Fitting a nanobody to a helical patch on a STAS domain

A patch of exposed aliphatic side chains bordered by polar groups poses a chemical problem: a binder has to cover the hydrocarbon without stranding charges or hydrogen-bonding groups away from water. The target here, a STAS domain-containing protein from Oscillatoriales, presents such a patch, mostly on helices. The binder is a 115-residue nanobody. All structures and binding outcomes described here come from computation, not measurement.

Target sequence: MQVILFRPQGNLDLKGSYRLKQIVDKLIFQSQNFYWVIDMALVNKINNFGLTTLVVLQKIAEKRGCKLYLLNLQDDIQVVFQITGLDQKFNVLEDETFLNSLKAKLLLC

Starting nanobody, numbered sequentially along the chain: QLQLVESGGGLVQAGGSMRLSCAASRNIINYDGGWHRQAPGKQRELVAKIQGTRTDYADSVKGRFTISRDNTKNTVYLQMNSLKVEDTAVYYCAAIDTATFQAYWGQGTQVTVSS

Predicted structure:
């Protein structure tokens, strides 16, 4: 099992979402990865383009038999997810404990 | 630029009731609203939300808490009944602009439930 980590920086608005989508598209053609992680620690704002892009990436991951996780949502973004109900549609991790378990498992193999 | 001001917090005995108010600085018809709380040493959690006429609640407060809003007064309410000691927290009002997804927070109000 491999993990790909994406760490977008800045706003997930029209431009930020396009950059994220381009990076994801390039990397998913290069490897067989079963866990996609988007680390949101450096993302301060999200709008409808950003939310739609995350939904699209989730659907692409599902079609490839992959799991998409979101990590480190900042408070303002977390409230958007909670009020819109998107927190129930994504796998949102509270910390890196789950990811460290996956990395440790791979190292033992 | 939306400003939110909470009021109504304080000390209450277990089994009691309390109503929190969140006054907005402008019309809130195009906003989704929520109440969050943060107990000492815990992460902030959603307690209740209101989107138009649709309401939803955390499992821990279902049947005891009611969120509502009065658009003529630009105010969102949280009615809290059958209060428990574990309901003790700072309660925050939140609003989300449904067009931009910009989030706004109040400064919080302390609710303390004594046994």
């Amino acid at each position: 099992m491999q993990v790909i980590l994406f760490r977008p920086q800045g706003n997930l608005d029209l431009k930020g979402s396009y950059r994220l989508k381009q990076i994801v598209d390039k990397l998913i053609f290069q490897s067989q990865n079963f866990y996609w992680v988007i680390d949101m620690a450096l993302v301060n704002k999200i709008n409808n383009f950003g939310l739609t892009t995350l939904v699209v990436l989730q659907k692409i991951a599902e079609k490839r038999g992959c799991k998409l996780y979101l990590l480190n949502l900042q408070d303002d973004i977390q409230v958007v997810f909670q009020i819109t109900g998107l927190d129930q549609k994504f796998n949102v991790l509270e910390d890196e404990t789950f990811l460290n378990s996956l990395k440790a498992k791979l190292l033992l193999c | 630029q939306l400003q939110l001001v909470e009021s109504g917090g304080g000390l209450v005995q277990a089994g009691g009731s309390m109503r929190l108010s969140c006054a907005a600085s402008r019309n809130i018809i195009n906003y989704d609203g929520g109440w969050h709380r943060q107990a000492p040493g815990k992460q902030r959690e959603l307690v209740a939300k209101i989107q138009g006429t649709r309401t939803d609640y955390a499992d821990s407060v279902k049947g005891r808490f009611t969120i509502s809003r009065d658009n003529t007064k630009n105010t969102v309410y949280l009615q809290m009944n059958s209060l428990k000691v574990e309901d003790t927290a700072v309660y925050y009002c939140a609003a989300i602009d449904t067009a931009t997804f910009q989030a706004y927070w109040g400064q919080g109000t302390q609710v303390t439930v004594s046994s």

In the starting model, the binder's CDR3 lays Ile96 against target Val79, Val80 and Ile83, Phe101 against target Asn47, Asn48, Leu51, Val80 and Thr84, and Ala103 against target Asp76. Asp32 of CDR1 touches target Ile83, while Lys49 and Gln51 of CDR2 hydrogen-bond to the target backbone there. From the framework, His36 and Leu46 meet target Gln82, and Trp105 meets target Asp76 and Val79. This is the first working design, and a candidate replaces it only by ranking higher.

Prediction places D32R/F101M about level with the working design. In CDR1, Arg32 keeps the contact with target Ile83 and adds Thr84, while Met101 retains all the phenylalanine's partners except Thr84. Binder His36 gains target Ile83 as binder Gln51 loses it. The gains and losses may cancel, and neither change is kept.

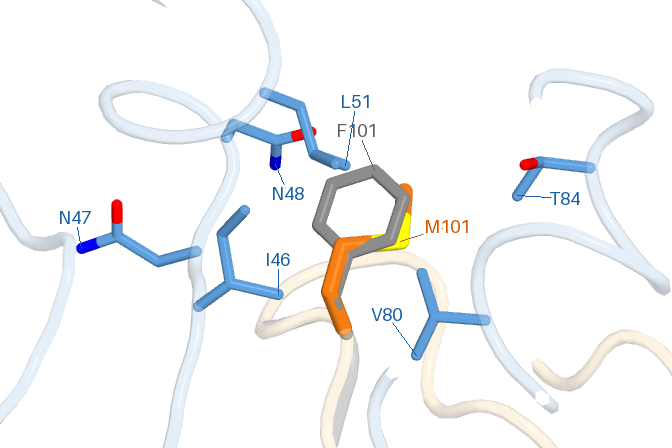
F101M beside target Asn47, Asn48, Leu51 and Val80, with the old side chain gray, the new one orange and target residues blue. Each close-up shows one of several predicted models, with close polar atoms joined by dashes; the discussion ignores those that don't recur across predictions.

With Q51I/I96L in place, predicted binding is far weaker than for the working design. Isoleucine cannot make the side-chain hydrogen bond from binder Gln51 to the backbone of target Ile83, and leucine moves the branch point of the side chain facing target Val79, Val80 and Ile83. No reliable bound arrangement emerges, so either could be responsible.

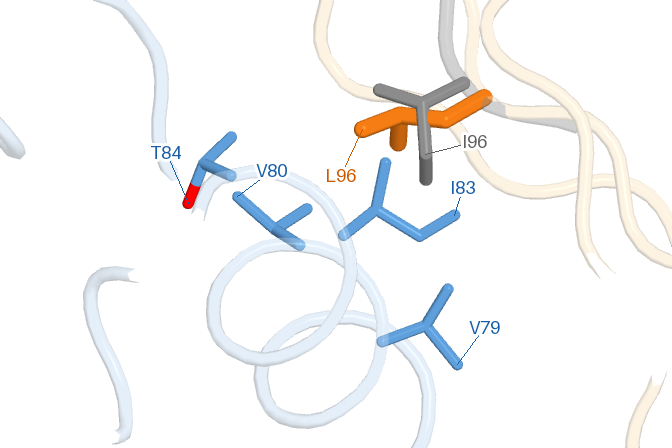
I96L with target Val79, Val80, Ile83 and Thr84.

G34L/Q102F is expected to make the nanobody bind much as before. Both positions originally only graze the target. Now Leu34 in CDR1 rests on target Val79 and Ile83, and Phe102 in CDR3 on target Lys45. Framework Arg44 gains a salt bridge to target Asp75, while binder Lys49 loses a hydrogen bond. The added contact brings no clear advantage, and the working design stays.

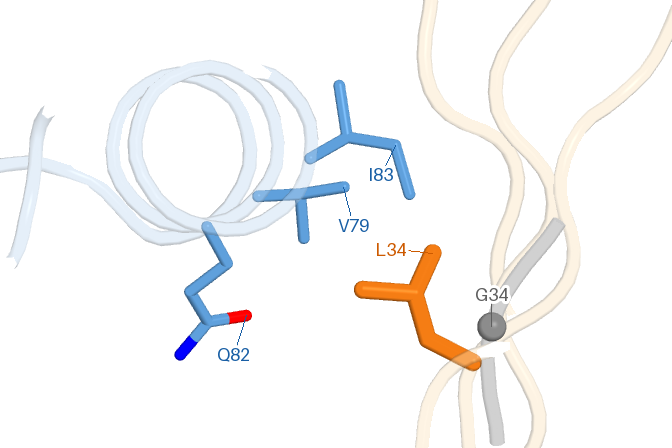
G34L with target Val79, Gln82 and Ile83.

The complex bearing Q51L/F101Q is predicted to be looser than that of the working design. Binder Leu51 still touches target Ile83 but gives up the hydrogen bond to its backbone. Binder Gln101 loses target Thr84, though it and the nearby CDR3 backbone gain hydrogen bonds to target Asn48. These may not repay the lost bond or the cost of an amide against target Leu51 and Val80.

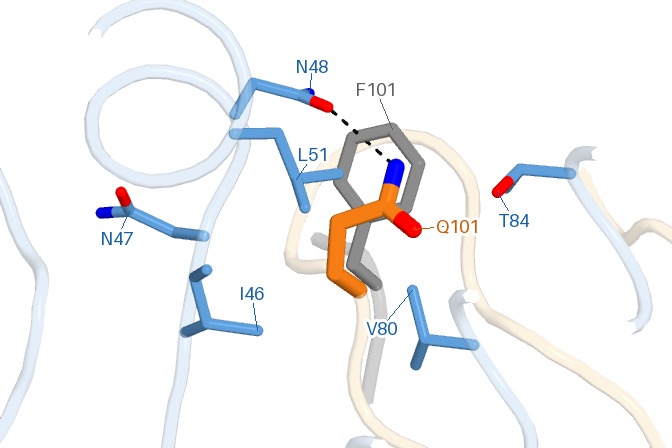
F101Q with target Asn47, Asn48, Leu51 and Val80.

When it comes to Q51L/I96Q, computed binding gets far worse, and the model cannot place the binder with confidence. The previous candidate also carries Leu51 and suffers less, which suggests that a polar amide is especially costly where binder Ile96 meets target Val79, Val80 and Ile83.

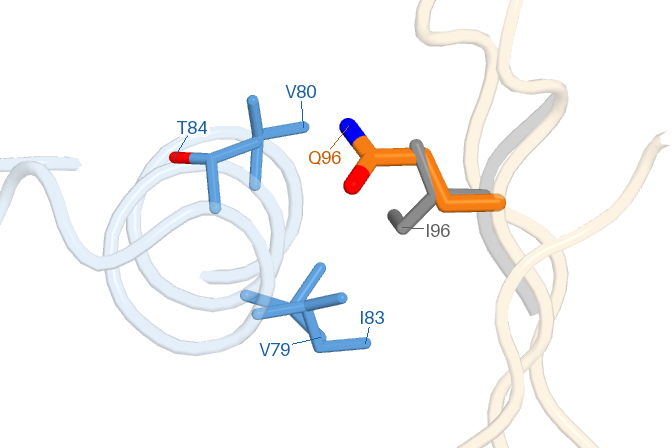
I96Q, laid onto the working design's pose, with target Val79, Val80 and Ile83.

The calculation puts D32I/I96D far below the working design, without a dependable complex. The pair removes a binder charge beside target Ile83 and introduces one facing target Val79 and Val80. Stripping water from a carboxylate to press it against hydrocarbon is a plausible cause, though the changes are not separated.

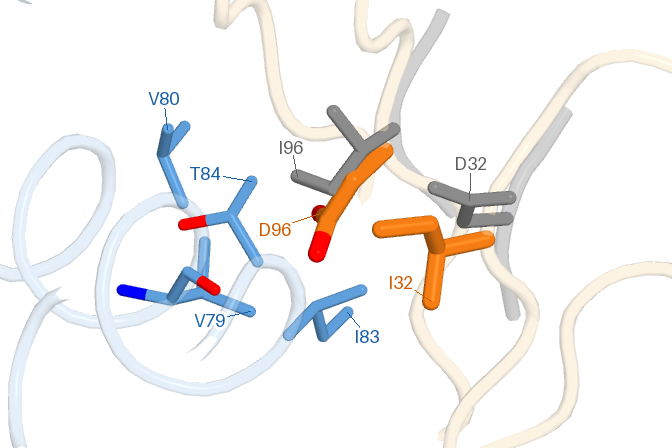
I96D and D32I, laid onto the working design's pose, with target Val79, Val80 and Ile83.

With D32F/F101E, binding is expected to be far weaker, and the binder's placement is uncertain. A bulky ring replaces the aspartate beside target Ile83, while a charge replaces the ring covering target Leu51 and Val80. Crowding at the first site or a buried charge at the second could explain the loss.

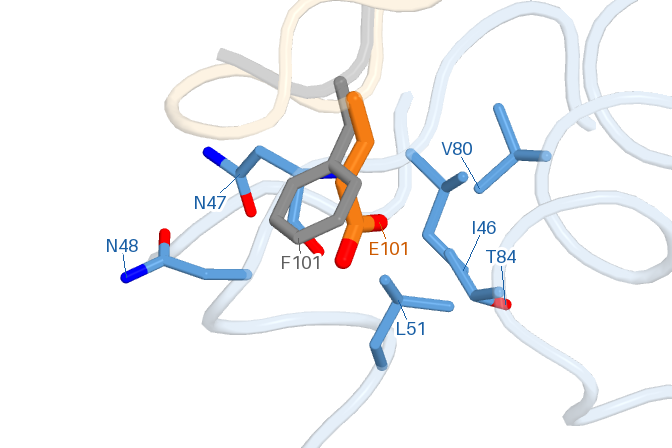
F101E, laid onto the working design's pose, with target Asn48, Leu51 and Val80.

A94P/F101S makes the nanobody a far poorer binder in the prediction, with no trustworthy structure to inspect. Serine is probably too small and polar to cover the surface under binder Phe101. Binder Ala94 only brushes target Val79, but proline there could distort the base of CDR3.

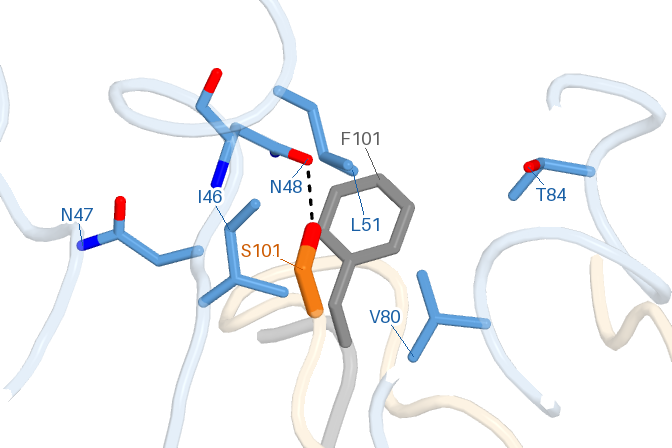
F101S with target Asn47, Asn48, Leu51 and Val80.

The modelled complex with F101L/A103L is far tighter than that of the working design. Binder Leu101 still meets target Asn47, Asn48, Leu51 and Val80, so these contacts need no aromatic ring. Where binder Ala103 reaches only target Asp76, Leu103 also covers Val79 and Val80, plausibly burying more of the nonpolar helix face. Around them, binder Gln51 shifts from target Ile83 to Thr84, and target Ile83 gains binder His36 while losing its contact with Asp32 and its hydrogen bond from Lys49. The two changes share the credit, and both enter the working design.

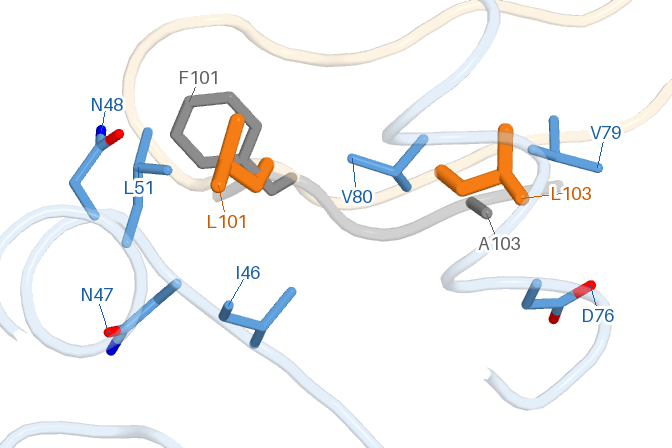
F101L and A103L with target Asn48, Leu51, Asp76, Val79 and Val80.

As for I96L/L101H, predicted binding gets far worse than for the new working design. Binder Ile96 now sits on target Val80, Ile83 and Thr84, and leucine loses Thr84. The more polar His101 loses target Val80, and binder Gln51 also lets go of Thr84. Some contacts to target Ile83 return, but apparently cannot offset a poorer fit at the centre.

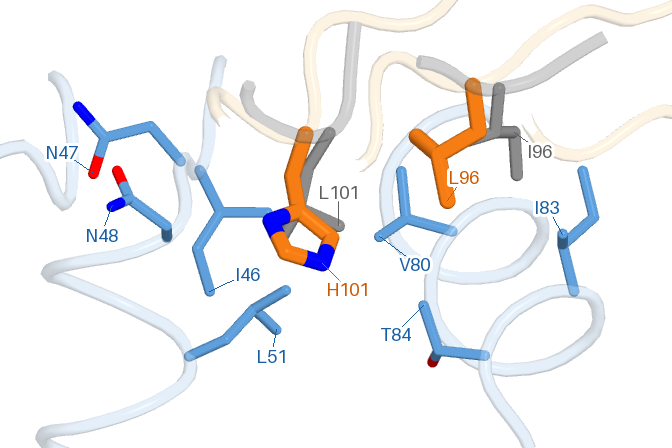
L101H and I96L with target Asn48, Leu51, Val80, Ile83 and Thr84.

Computation ranks Q51M/I96F far below the working design and yields no convincing pose. Methionine lacks the amide through which binder Gln51 bonds to the backbone of target Thr84. Phenylalanine, although hydrophobic, may be too large for the space against target Val80 and Ile83.

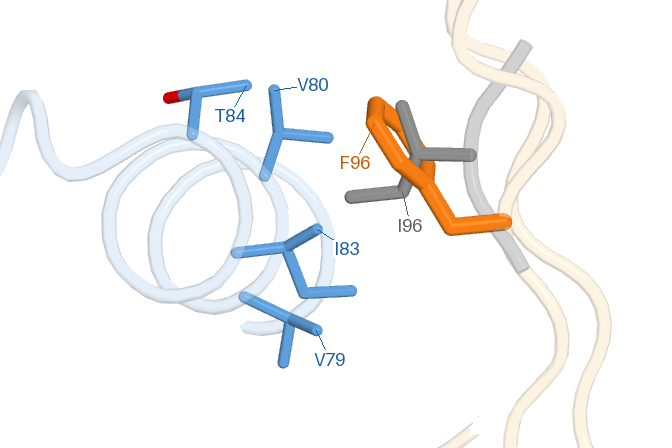
I96F with target Val79, Val80, Ile83 and Thr84.

With G34R/T100S in place, modelled binding is far weaker, and no secure pose is found. Binder Gly34 scarcely reaches target Ile83, and binder Thr100 only skims target Ile46, Asn47 and Asn48, so lost contacts explain little. A long, charged arginine may simply intrude on the nonpolar patch.

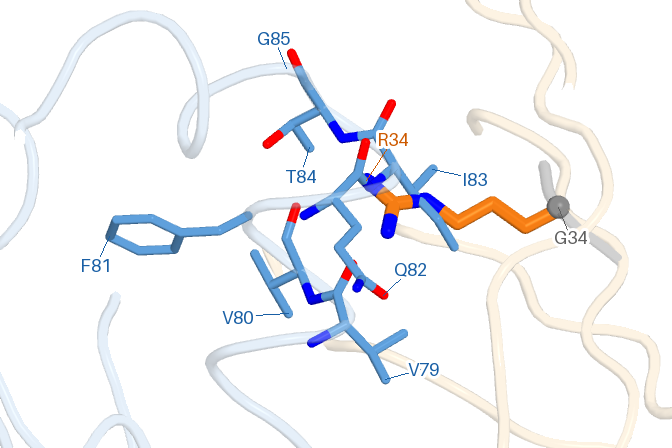
G34R, laid onto the working design's pose, with target Val79 through Gly85.

G33F/L103K is predicted to make the nanobody bind far worse. The binder adopts a different pose, in which Lys103 abandons target Asp76, Val79 and Val80 for the target's own Ser101 and Leu102, and Phe33 in CDR1 finds no lasting partner. Lysine might in principle pair with Asp76, but it probably suits the two valines poorly. The new ring may also disturb CDR1.

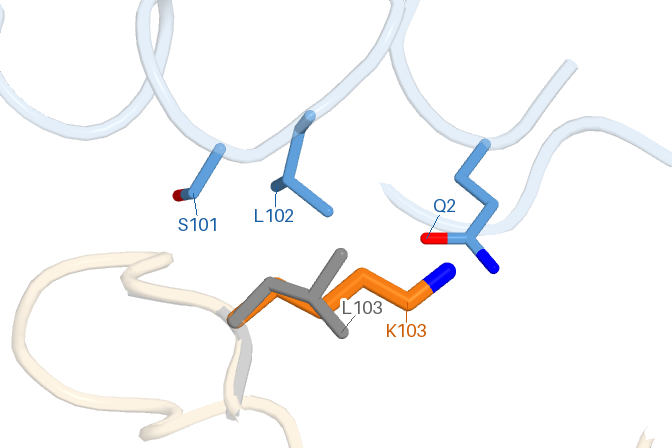
L103K with target Gln2, Ser101 and Leu102, the old binder laid onto the new pose.

The complex carrying I96D/A99H is expected to be far looser, and its geometry is unresolved. Binder Ala99 bonds to target Asn48 through its backbone, which histidine could in principle also do. Aspartate at binder position 96, again facing target Val80 and Ile83, is the likelier culprit.

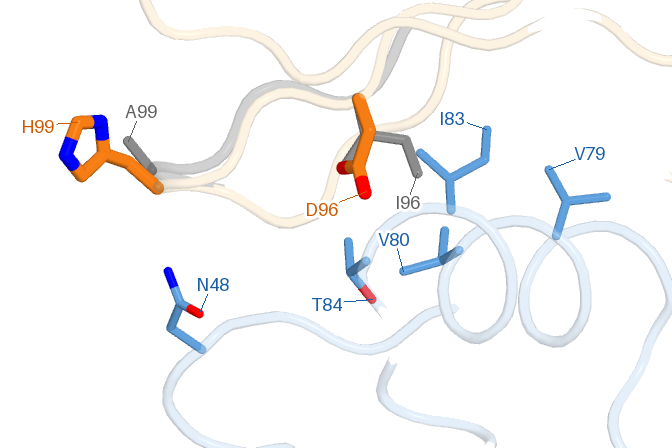
I96D and A99H, laid onto the working design's pose, with target Asn48, Val80 and Ile83.

Turning to I96V/Q102D, predicted binding gets better. Valine is one carbon smaller than isoleucine but also branches at the beta carbon, and it keeps the contacts with target Val80, Ile83 and Thr84. Binder Asp102 turns the glutamine's hydrogen bond with target Lys45 into a salt bridge. That charge pair is a plausible source of the gain, though neither change is tested alone. Both join the working design.

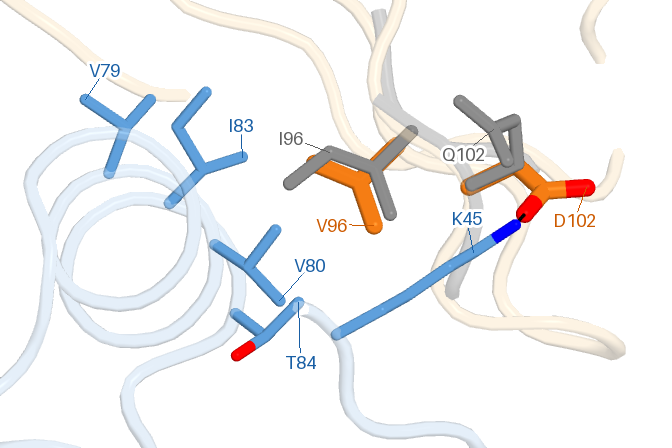
I96V and Q102D with target Lys45, Val80, Ile83 and Thr84.

The prediction sets Q51R/A99S roughly level with the working design. Binder Arg51 reproduces the glutamine's packing and hydrogen bond at target Thr84, and binder Ser99 keeps the backbone bond to target Asn48. Conserved interactions fit the unchanged outcome, and the pair is not adopted.

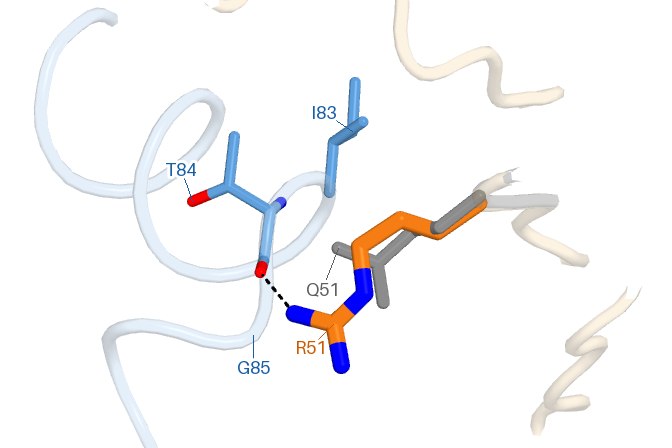
Q51R with target Ile83, Thr84 and Gly85.

With G34Y/V96T in place, computed binding is far weaker, and no credible complex forms. Threonine has nearly valine's shape but brings a hydroxyl toward target Val80 and Ile83, while tyrosine puts a large ring where binder Gly34 has no side chain. Polarity, crowding or both may be at fault.

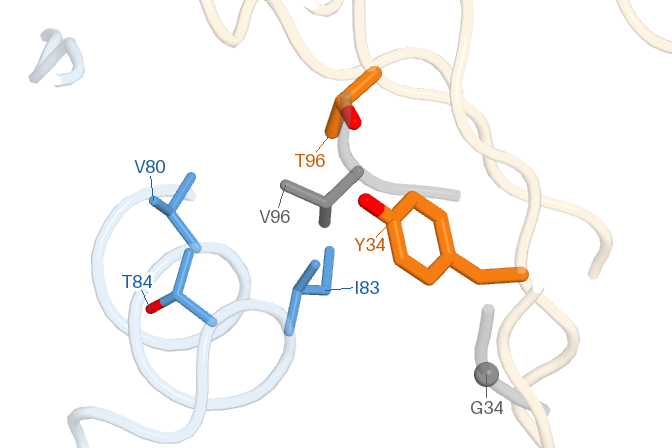
V96T and G34Y with target Val80, Ile83 and Thr84.

The best design of the series carries I96V/F101L/Q102D/A103L, all in CDR3. It is predicted to bind far better than the start, and its interface is modelled with confidence.

Final sequence: QLQLVESGGGLVQAGGSMRLSCAASRNIINYDGGWHRQAPGKQRELVAKIQGTRTDYADSVKGRFTISRDNTKNTVYLQMNSLKVEDTAVYYCAAVDTATLDLYWGQGTQVTVSS

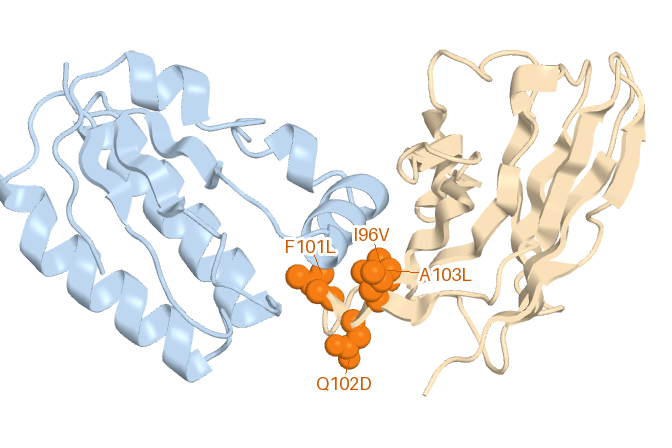
The final complex, target pale blue and binder pale orange, with side chains that differ from the start as orange spheres.

The predictions favor a binder that covers target Leu51, Val79, Val80 and Ile83 with medium-sized aliphatic side chains: a beta-branched valine or isoleucine at binder position 96, and leucines at 101 and 103. At the edges they favor matched polar partners, namely an aspartate at 102 for target Lys45 and a hydrogen-bond donor, glutamine or arginine, at 51 for the backbone of target Thr84. Binder Lys49 bonds to the backbone of target Gln82, the backbone of binder Thr98 and Ala99 holds target Asn48, and framework His36, Leu46 and Trp105 complete the packing.

The predictions disfavor candidates with charged or polar side chains at binder positions 96, 101 or 103, leucine or phenylalanine at 96, or no donor at 51. Position 34 accommodates leucine, whereas arginine and tyrosine there accompany large losses. Because the changes come in pairs, these warnings are firmest where they recur, as with polarity at 96 and 101.